Interviewer: The target is a NifZ family protein from Desulfovibrio sp. X2: MRFRENDTVRLTDAITARPSFGELDEVHLRRGQLGAVIDTLGDCGAYEVEFILQKPVFGTDGSLIDVGKFCVVTLKEHQIEPDYGSALGDESD

The starting nanobody, numbered sequentially along its chain, is: QVQLVESGGGLVRPGGSLRLSCAASGSIRYPLELGWYRQAPGKQRELVARIIGVVFTNYADSVKGRFTISRDNAKNAVYLQMNSLKPEDTAVYYCNAVPFERGAPDYWGQGTQVTVSS

The predicted pose of the binder on its target:
């Protein structure tokens, strides 16, 4: 598999997809949208990729005000590419 | 059902290091949030570290820069690397998992004791 768990990737093209789980019926993701690989599906040559639809919100004291919104989408290798210049995560209290 | 099992606790001298592990078994596929909490005698349980999704981490001020949370999604596991341990870090450490499905209850482990003493 070209990509591994925790790799940051970009979508090569816009997609509309049904997430692998959760309550969302359909998500629209843009070309270049950043995601993170959470699992590899070697039998299918595919990846589970997490996208952030709404970032978590933290208070000034570091408390979590809003967990945000995430989705996980199954993508083939040709639908993602390496992201050489960005990080998705942050550190907050 | 889902079980969380902590390991890696123990007795360590001040300035030492420990690595806590927590593995989830059962039907949980991908927790949205994984975390470590601790409780010292006579105190309320407090957040130590959490990770939301793959990338968002959040630490208590008292451990920031010394502790690192990480997750291994293939194993449904979460880790806490604890460096530069202080006597004030002595507590029972609990693993917590928040399901990706909204409205489902959290899961908690039984706890593992960490004691930092000379």
């Amino acid at each position: 598999m070209r990509f591994r768990e925790n790799d940051t990737v970009r979508l090569t093209d816009a997609i509309t997809a049904r997430p692998s789980f959760g309550e969302l019926d359909e998500v629209h993701l843009r070309r270049g949208q950043l995601g993170a690989v959470i699992d590899t599906l070697g039998d299918c040559g595919a990846y589970e990729v997490e996208f952030i639809l709404q970032k978590p919100v933290f208070g000034t004291d570091g408390s979590l005000i809003d967990v945000g919104k995430f989705c996980v989408v199954t993508l083939k290798e040709h639908q993602i590419e390496p992201d050489y210049g960005s990080a998705l995560g942050d550190e907050s209290d | 059902q889902v079980q969380l099992v902590e390991s890696g606790g123990g007795l360590v001298r001040p300035g030492g290091s420990l690595r806590l592990s927590c593995a989830a078994s059962g039907s949980i596929r991908y927790p949205l949030e994984l975390g470590w909490y601790r409780q010292a005698p006579g105190k309320q349980r407090e957040l130590v570290a959490r990770i939301i999704g793959v990338v968002f981490t959040n630490y208590a001020d008292s451990v920031k820069g010394r502790f690192t949370i990480s997750r291994d999604n293939a194993k449904n596991a979460v880790y806490l690397q604890m460096n530069s341990l202080k006597p004030e870090d002595t507590a029972v450490y609990y693993c917590n998992a928040v399901p990706f499905e909204r409205g489902a209850p959290d899961y908690w482990g039984q706890g593992t004791q960490v004691t930092v003493s000379s």

Designer: All the structures and outcomes here are computed predictions, plausible but unverified by measurement.

Interviewer: What does T57K, in the binder's CDR2, do?

Designer: It is predicted to be harmless, with no real gain. Threonine only grazes the target's tail around Glu91, and so does lysine, whose charge finds no firm partner there. We keep the starting design.

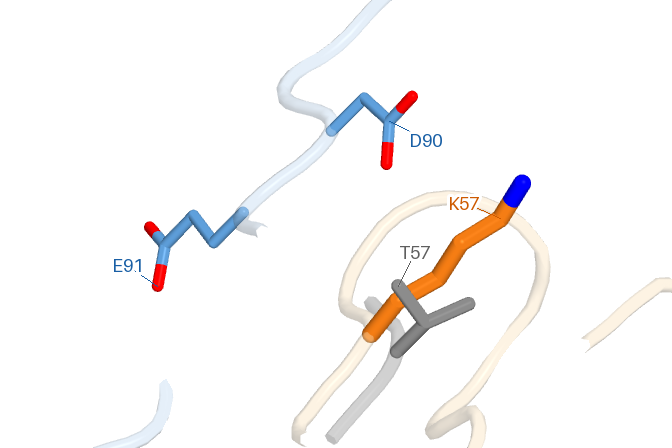
T57K near target Asp90 and Glu91, with the old side chain gray, the new one orange and target residues blue. The close-ups each come from a single predicted structure, whose polar contacts are dashed; only those that persist from model to model count as bonds in the text.

Interviewer: And R102K, in CDR3?

Designer: The score is about level, so arginine stays. It forms a salt bridge with target Glu23, while lysine makes no lasting contact, which suggests the bridge contributes little.

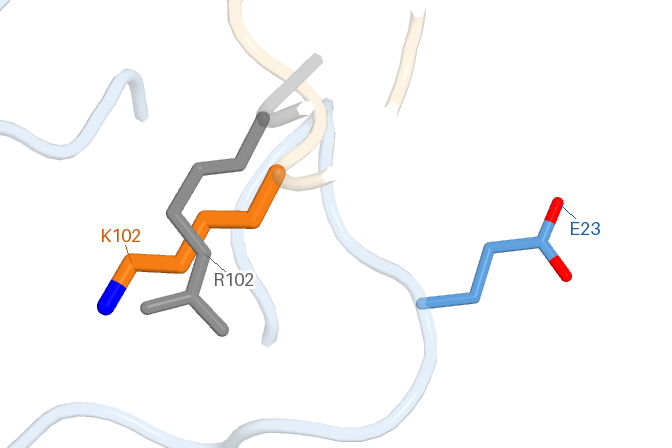
R102K beside target Glu23.

Interviewer: What about F56Y and N58Y in CDR2, with E101G in CDR3?

Designer: Together they are predicted to impair binding and are dropped. Binder Tyr56 retains phenylalanine's contacts with target Ile52, Lys55, Pro56 and Phe70. Binder Tyr58 still meets target Phe58 and adds a hydrogen bond to the Asp61 backbone. Glycine gives up a faint touch on target Phe21, and binder Phe100 loses target Val72. No single mutation can be blamed.

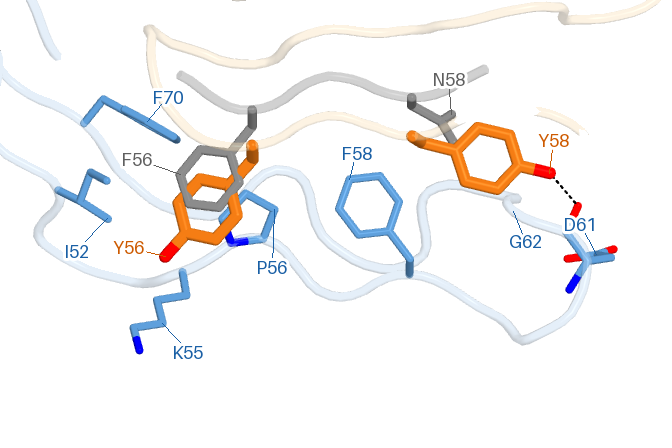
F56Y and N58Y with target Ile52, Pro56, Phe58, Asp61 and Phe70.

Interviewer: How does L32W, in CDR1, fare?

Designer: It is far inferior by the score. Leucine rests against target Phe70, and with tryptophan the nanobody has no reliable placement. The double ring is probably too large for that space.

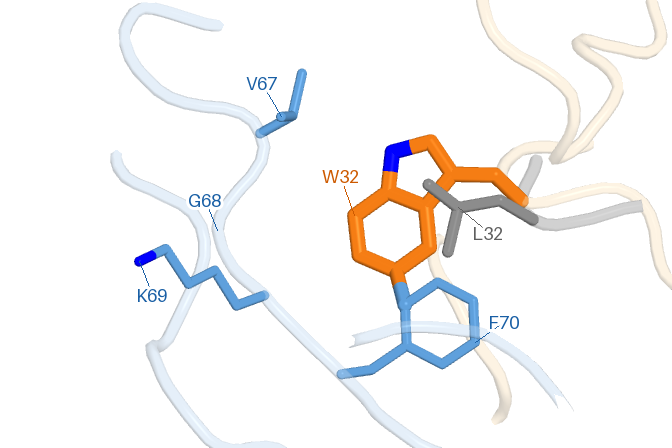
L32W beside target Val67 through Phe70.

Interviewer: What happens with V55R in CDR2, plus F100Y and P105Q in CDR3?

Designer: This mutant is predicted to improve binding and becomes the working design. Binder position 55 trades packing against target Leu88 for a hydrogen bond to the Asn6 backbone. Binder Tyr100 keeps the ring's contacts with target Phe21, Phe70 and Val72 and adds a hydrogen bond to Glu50. Position 105 has no stable contact either way. Both new bonds could help, but the credit belongs to the set.

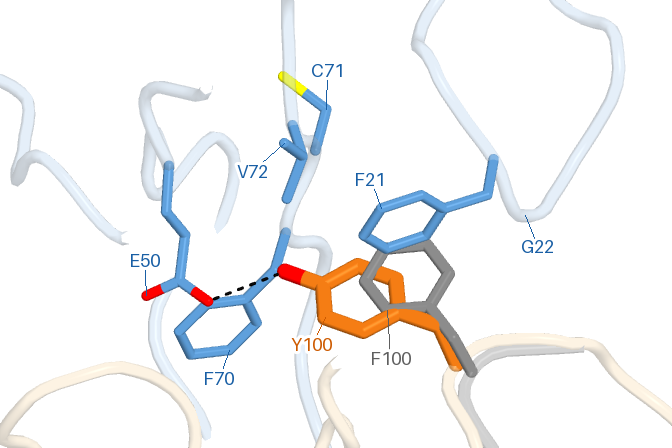
F100Y with target Phe21, Glu50, Phe70 and Val72.

Interviewer: From there, what does Y100Q do?

Designer: It is predicted to be very harmful. Glutamine merely brushes target Phe21, giving up tyrosine's hydrophobic packing and its bond to Glu50. Binder Val54 also loses target Ala36. A polar amide seems a poor substitute for a broad ring here.

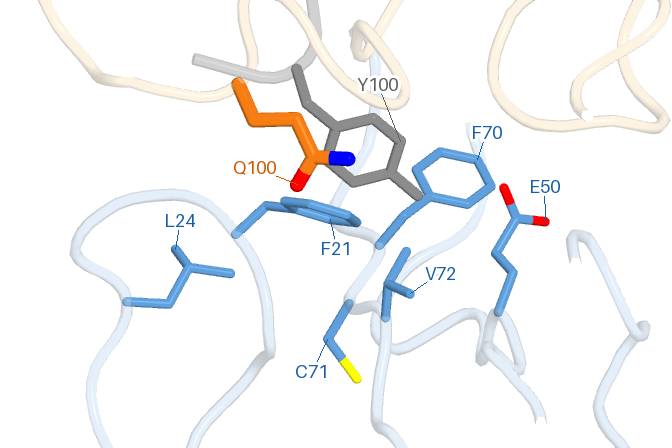
Y100Q with target Phe21, Glu50, Phe70 and Val72.

Interviewer: And G53H, in CDR2?

Designer: Binding is predicted to be severely impaired. Glycine lies just within reach of target Glu50 and Phe70, and the histidine mutant yields no trustworthy complex. There may be no room for a side chain.

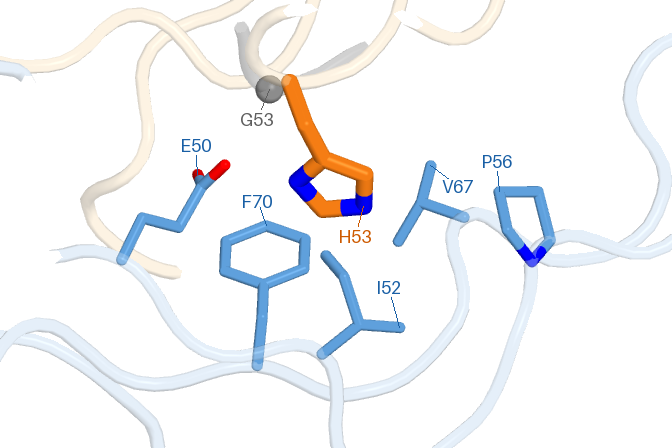
G53H near target Glu50, Ile52 and Phe70.

Interviewer: What about Y100D in the binder?

Designer: By the score, it is much inferior to the working design. Aspartate only skims target Phe21, Gly22 and Glu23, and a new contact between binder Leu32 and target Val67 does not compensate. It is likely too short to cover the hydrophobic patch, and its charge is ill suited to the nearby glutamates.

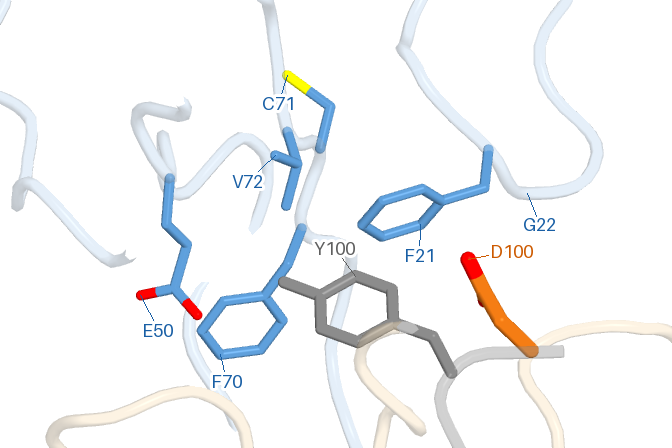
Y100D with target Phe21, Gly22, Glu50 and Phe70.

Interviewer: And Y100R?

Designer: That is predicted to be harmless, though no better, so tyrosine stays. Arginine packs against target Phe21 and Val72 and forms a salt bridge with Glu50. Meanwhile, binder Tyr30 trades target Glu50 for Asp39 and Glu48, and binder Arg102 loses its bridge to Glu23. Arginine's long chain and flat tip can apparently stand in for a ring.

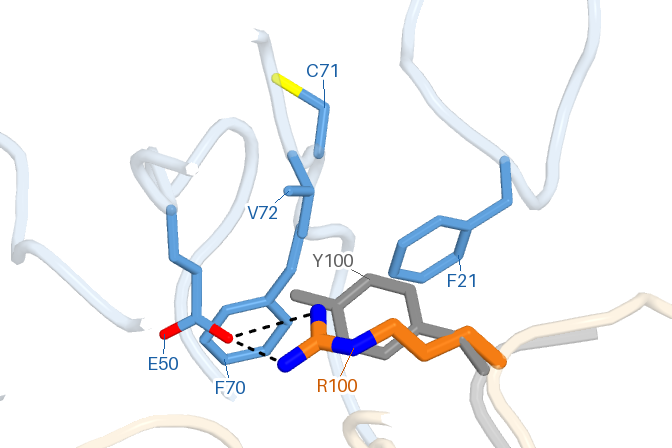
Y100R with target Phe21, Glu50 and Val72.

Interviewer: What does F56V do in CDR2?

Designer: It is predicted to be helpful and joins the working design. Phenylalanine was lying against target Lys55 and Pro56, whereas valine meets target Phe58. Binder Val54 also gains contact with target Ile38, so the smaller side chain may let the loop sit better.

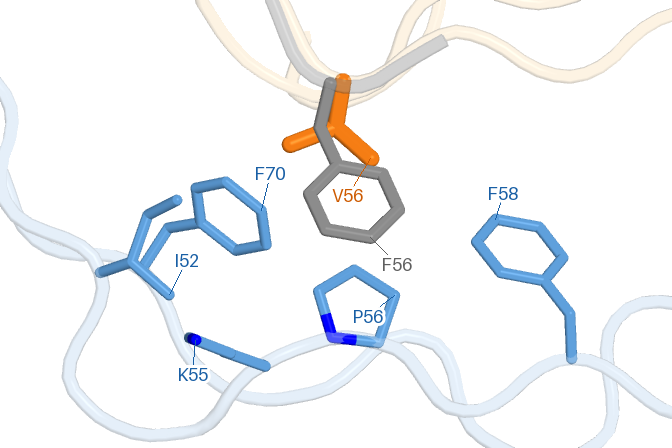
F56V with target Lys55, Pro56 and Phe58.

Interviewer: How about Y30W, in CDR1?

Designer: The prediction is that it greatly impairs binding. Tyrosine packs against target Phe21, Ile38, Glu50 and Val72 and hydrogen bonds to Glu50. Tryptophan retains only Phe21 and Ile38, and binder Tyr100 loses target Phe70. The site appears to suit tyrosine's shape and hydroxyl specifically.

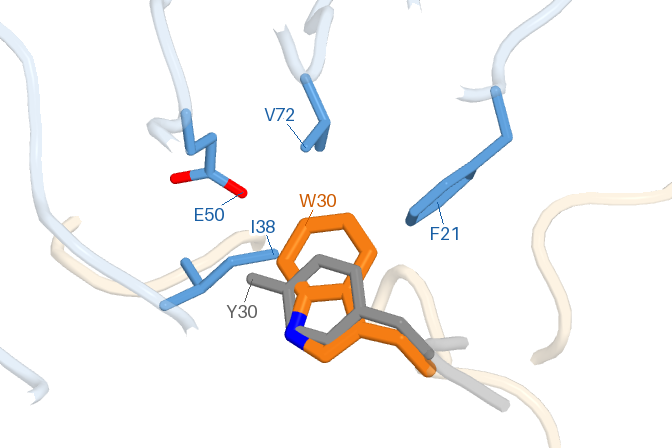
Y30W with target Phe21, Ile38, Glu50 and Val72.

Interviewer: And I52W, in the binder's CDR2?

Designer: It is inferior by the score. Isoleucine nestles among target Pro56, Leu64, Val67 and Phe70. Tryptophan leaves Leu64, reaches target Ile52, Gly68 and Lys69, and hydrogen bonds to the Val67 backbone. However, binder Tyr30 loses target Val72, Glu33 loses Val67, and Arg50 shifts from Leu64 to Phe58 and Gly62. Its bulk probably unsettles its neighbors, outweighing the new contacts.

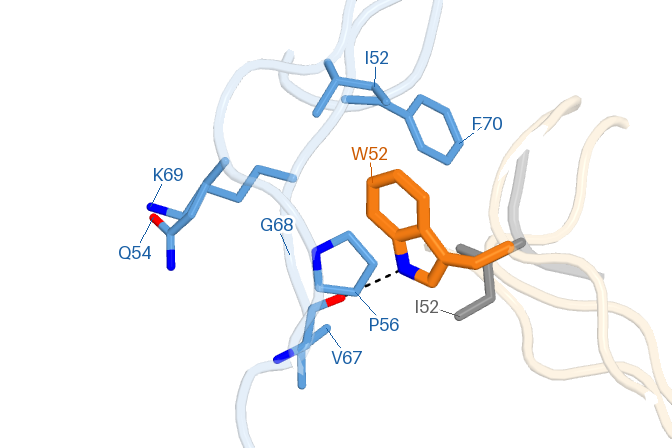
I52W with target Ile52, Pro56, Val67, Lys69 and Phe70.

Interviewer: What happens with G53D in the binder?

Designer: It is predicted to be highly harmful, leaving no dependable binding arrangement. Aspartate would put a negative charge near target Glu50, but histidine also fares badly, so a need for glycine's small size or backbone flexibility is the simpler inference.

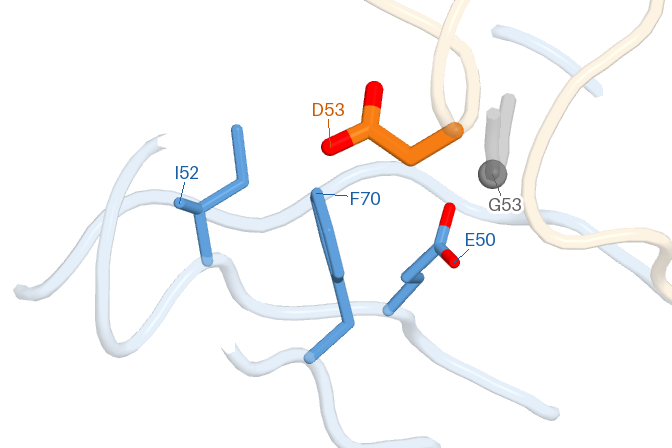
G53D near target Glu50, Ile52 and Phe70.

Interviewer: And L32Y, in CDR1?

Designer: This mutant is far inferior by the score. In place of leucine's contact with target Phe70, there is no convincing docked structure. Taken with tryptophan, that suggests large aromatic rings do not fit here.

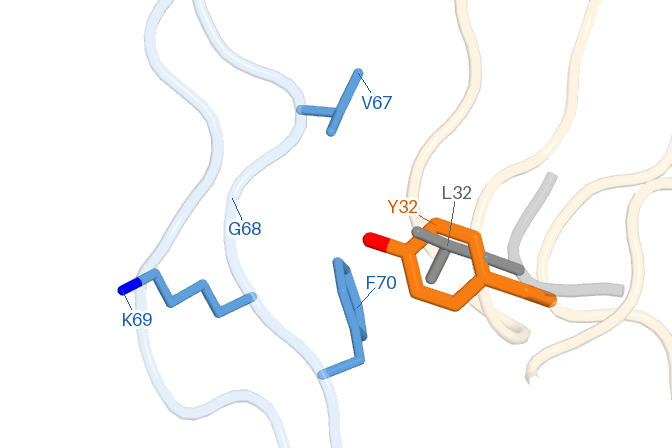
L32Y beside target Val67 through Phe70.

Interviewer: What about its neighbor, E33S?

Designer: It is predicted to impair binding. Glutamate leans against target Val67, which the shorter serine does not reach. Binder Val54 also loses target Ile38, and binder Arg55 loses hydrogen bonds to target Asn6 and Thr8. Glutamate may help hold CDR2 in position.

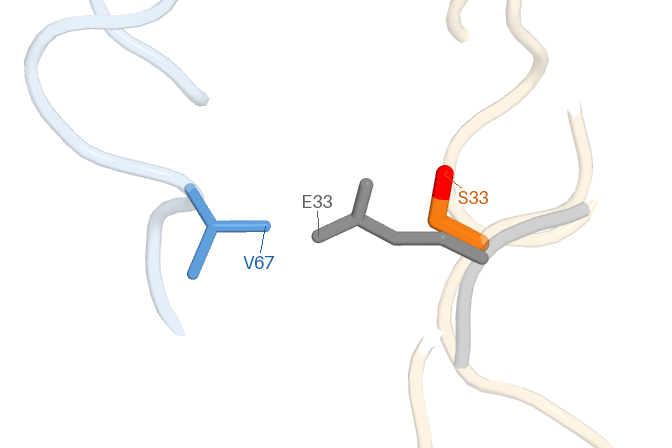
E33S beside target Val67.

Interviewer: How does R50T, in CDR2, turn out?

Designer: It is predicted to do considerable harm. Arginine packs against target Leu64, while threonine makes no sustained contact, and binder Glu33 loses target Val67 as well. Arginine's reach probably matters, since its observed role in the model is packing against a nonpolar side chain.

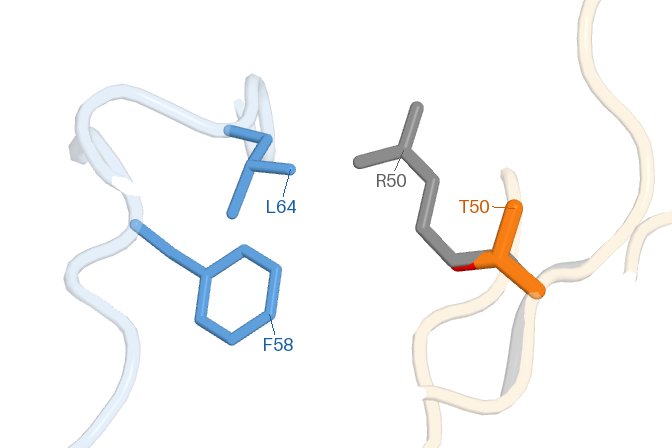
R50T with target Phe58 and Leu64.

Interviewer: And Y30D, in CDR1?

Designer: Predicted binding is sharply impaired, and the complex becomes too uncertain to read. Aspartate removes the ring that covers target Phe21, Ile38 and Val72, and it would present a like charge to Glu50 where tyrosine offers a hydrogen bond. Both changes plausibly hurt.

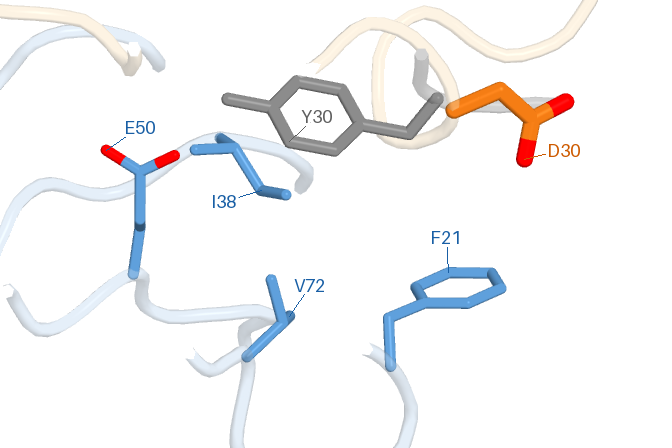
Y30D with target Phe21, Ile38, Glu50 and Val72.

Interviewer: What does the reversion Y100F do?

Designer: It is predicted to make little difference, and tyrosine is retained. Phenylalanine still packs against target Phe21 and Phe70 and adds Gly22. The bond to target Glu50 goes, as do binder Arg55's bonds to Asn6 and Thr8. The hydroxyl therefore looks dispensable in this design, and F100Y may not be what drives the earlier gain.

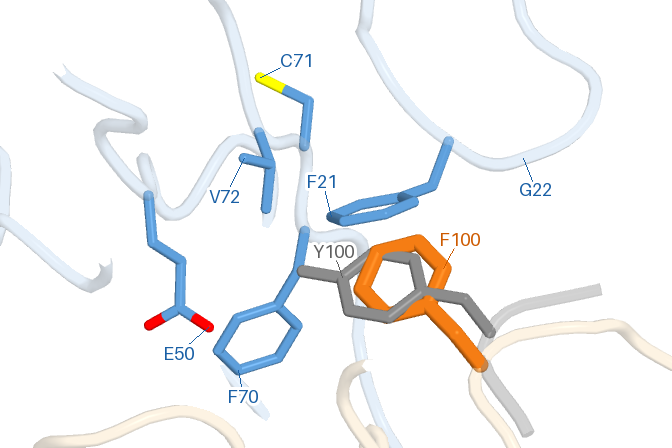
Y100F with target Phe21, Gly22, Glu50 and Phe70.

Interviewer: And V54A, in CDR2?

Designer: It is superior by the score and is carried forward. Alanine gives up valine's packing against target Ala36 and Ile38 but preserves the backbone hydrogen bond to Glu50. The contacts do not explain the gain, though reduced crowding is possible.

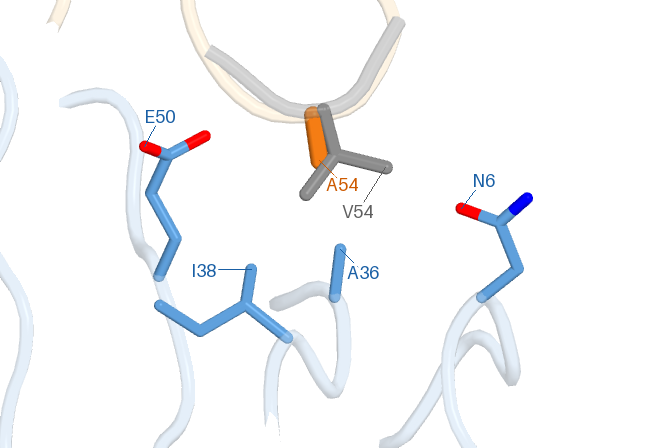
V54A with target Asn6, Ala36, Ile38 and Glu50.

Interviewer: Which design is best overall?

Designer: The one carrying V54A, V55R, F56V, F100Y and P105Q. It is far superior to the start by the score, and its interface is predicted with confidence.

Its sequence is: QVQLVESGGGLVRPGGSLRLSCAASGSIRYPLELGWYRQAPGKQRELVARIIGARVTNYADSVKGRFTISRDNAKNAVYLQMNSLKPEDTAVYYCNAVPYERGAQDYWGQGTQVTVSS

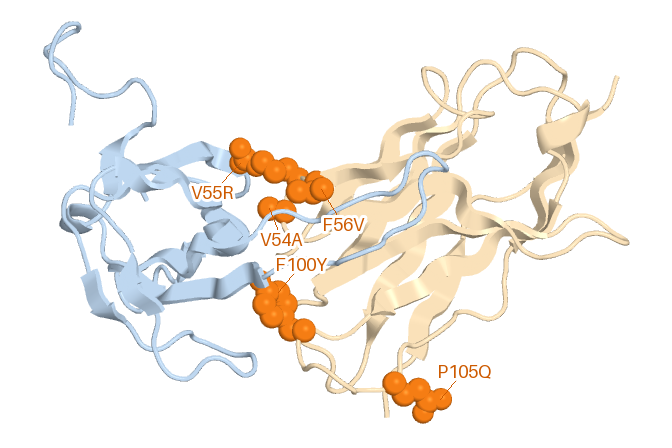
The final complex, with the target pale blue, the binder pale orange and side chains that differ from the start as orange spheres.

Interviewer: So what does this target want from a binder?

Designer: The predictions favor closely fitted packing over the target's Phe21, Ile38, Phe70 and Val72, with hydrogen bonds to its Glu50. Binder position 30 does best with tyrosine, which supplies both. Position 100 needs a large side chain that can lie against target Phe21: tyrosine, phenylalanine or arginine.

Toward target Leu64, Val67 and Phe70, they favor medium aliphatic side chains at binder Leu32 and Ile52, supported by the long Glu33 and Arg50. The CDR2 turn does best when compact, with Gly53, Ala54 and Val56. Binder Arg55 bonds to target Asn6 and Thr8, although its benefit is never isolated, and lysine is tolerated at binder positions 57 and 102.

The predictions argue against large aromatics at binder positions 32 and 52, tryptophan or aspartate at 30, replacing Gly53, shortening 33 or 50, and glutamine or aspartate at 100. Extra bulk and extra contacts are not enough to improve predicted binding on this surface.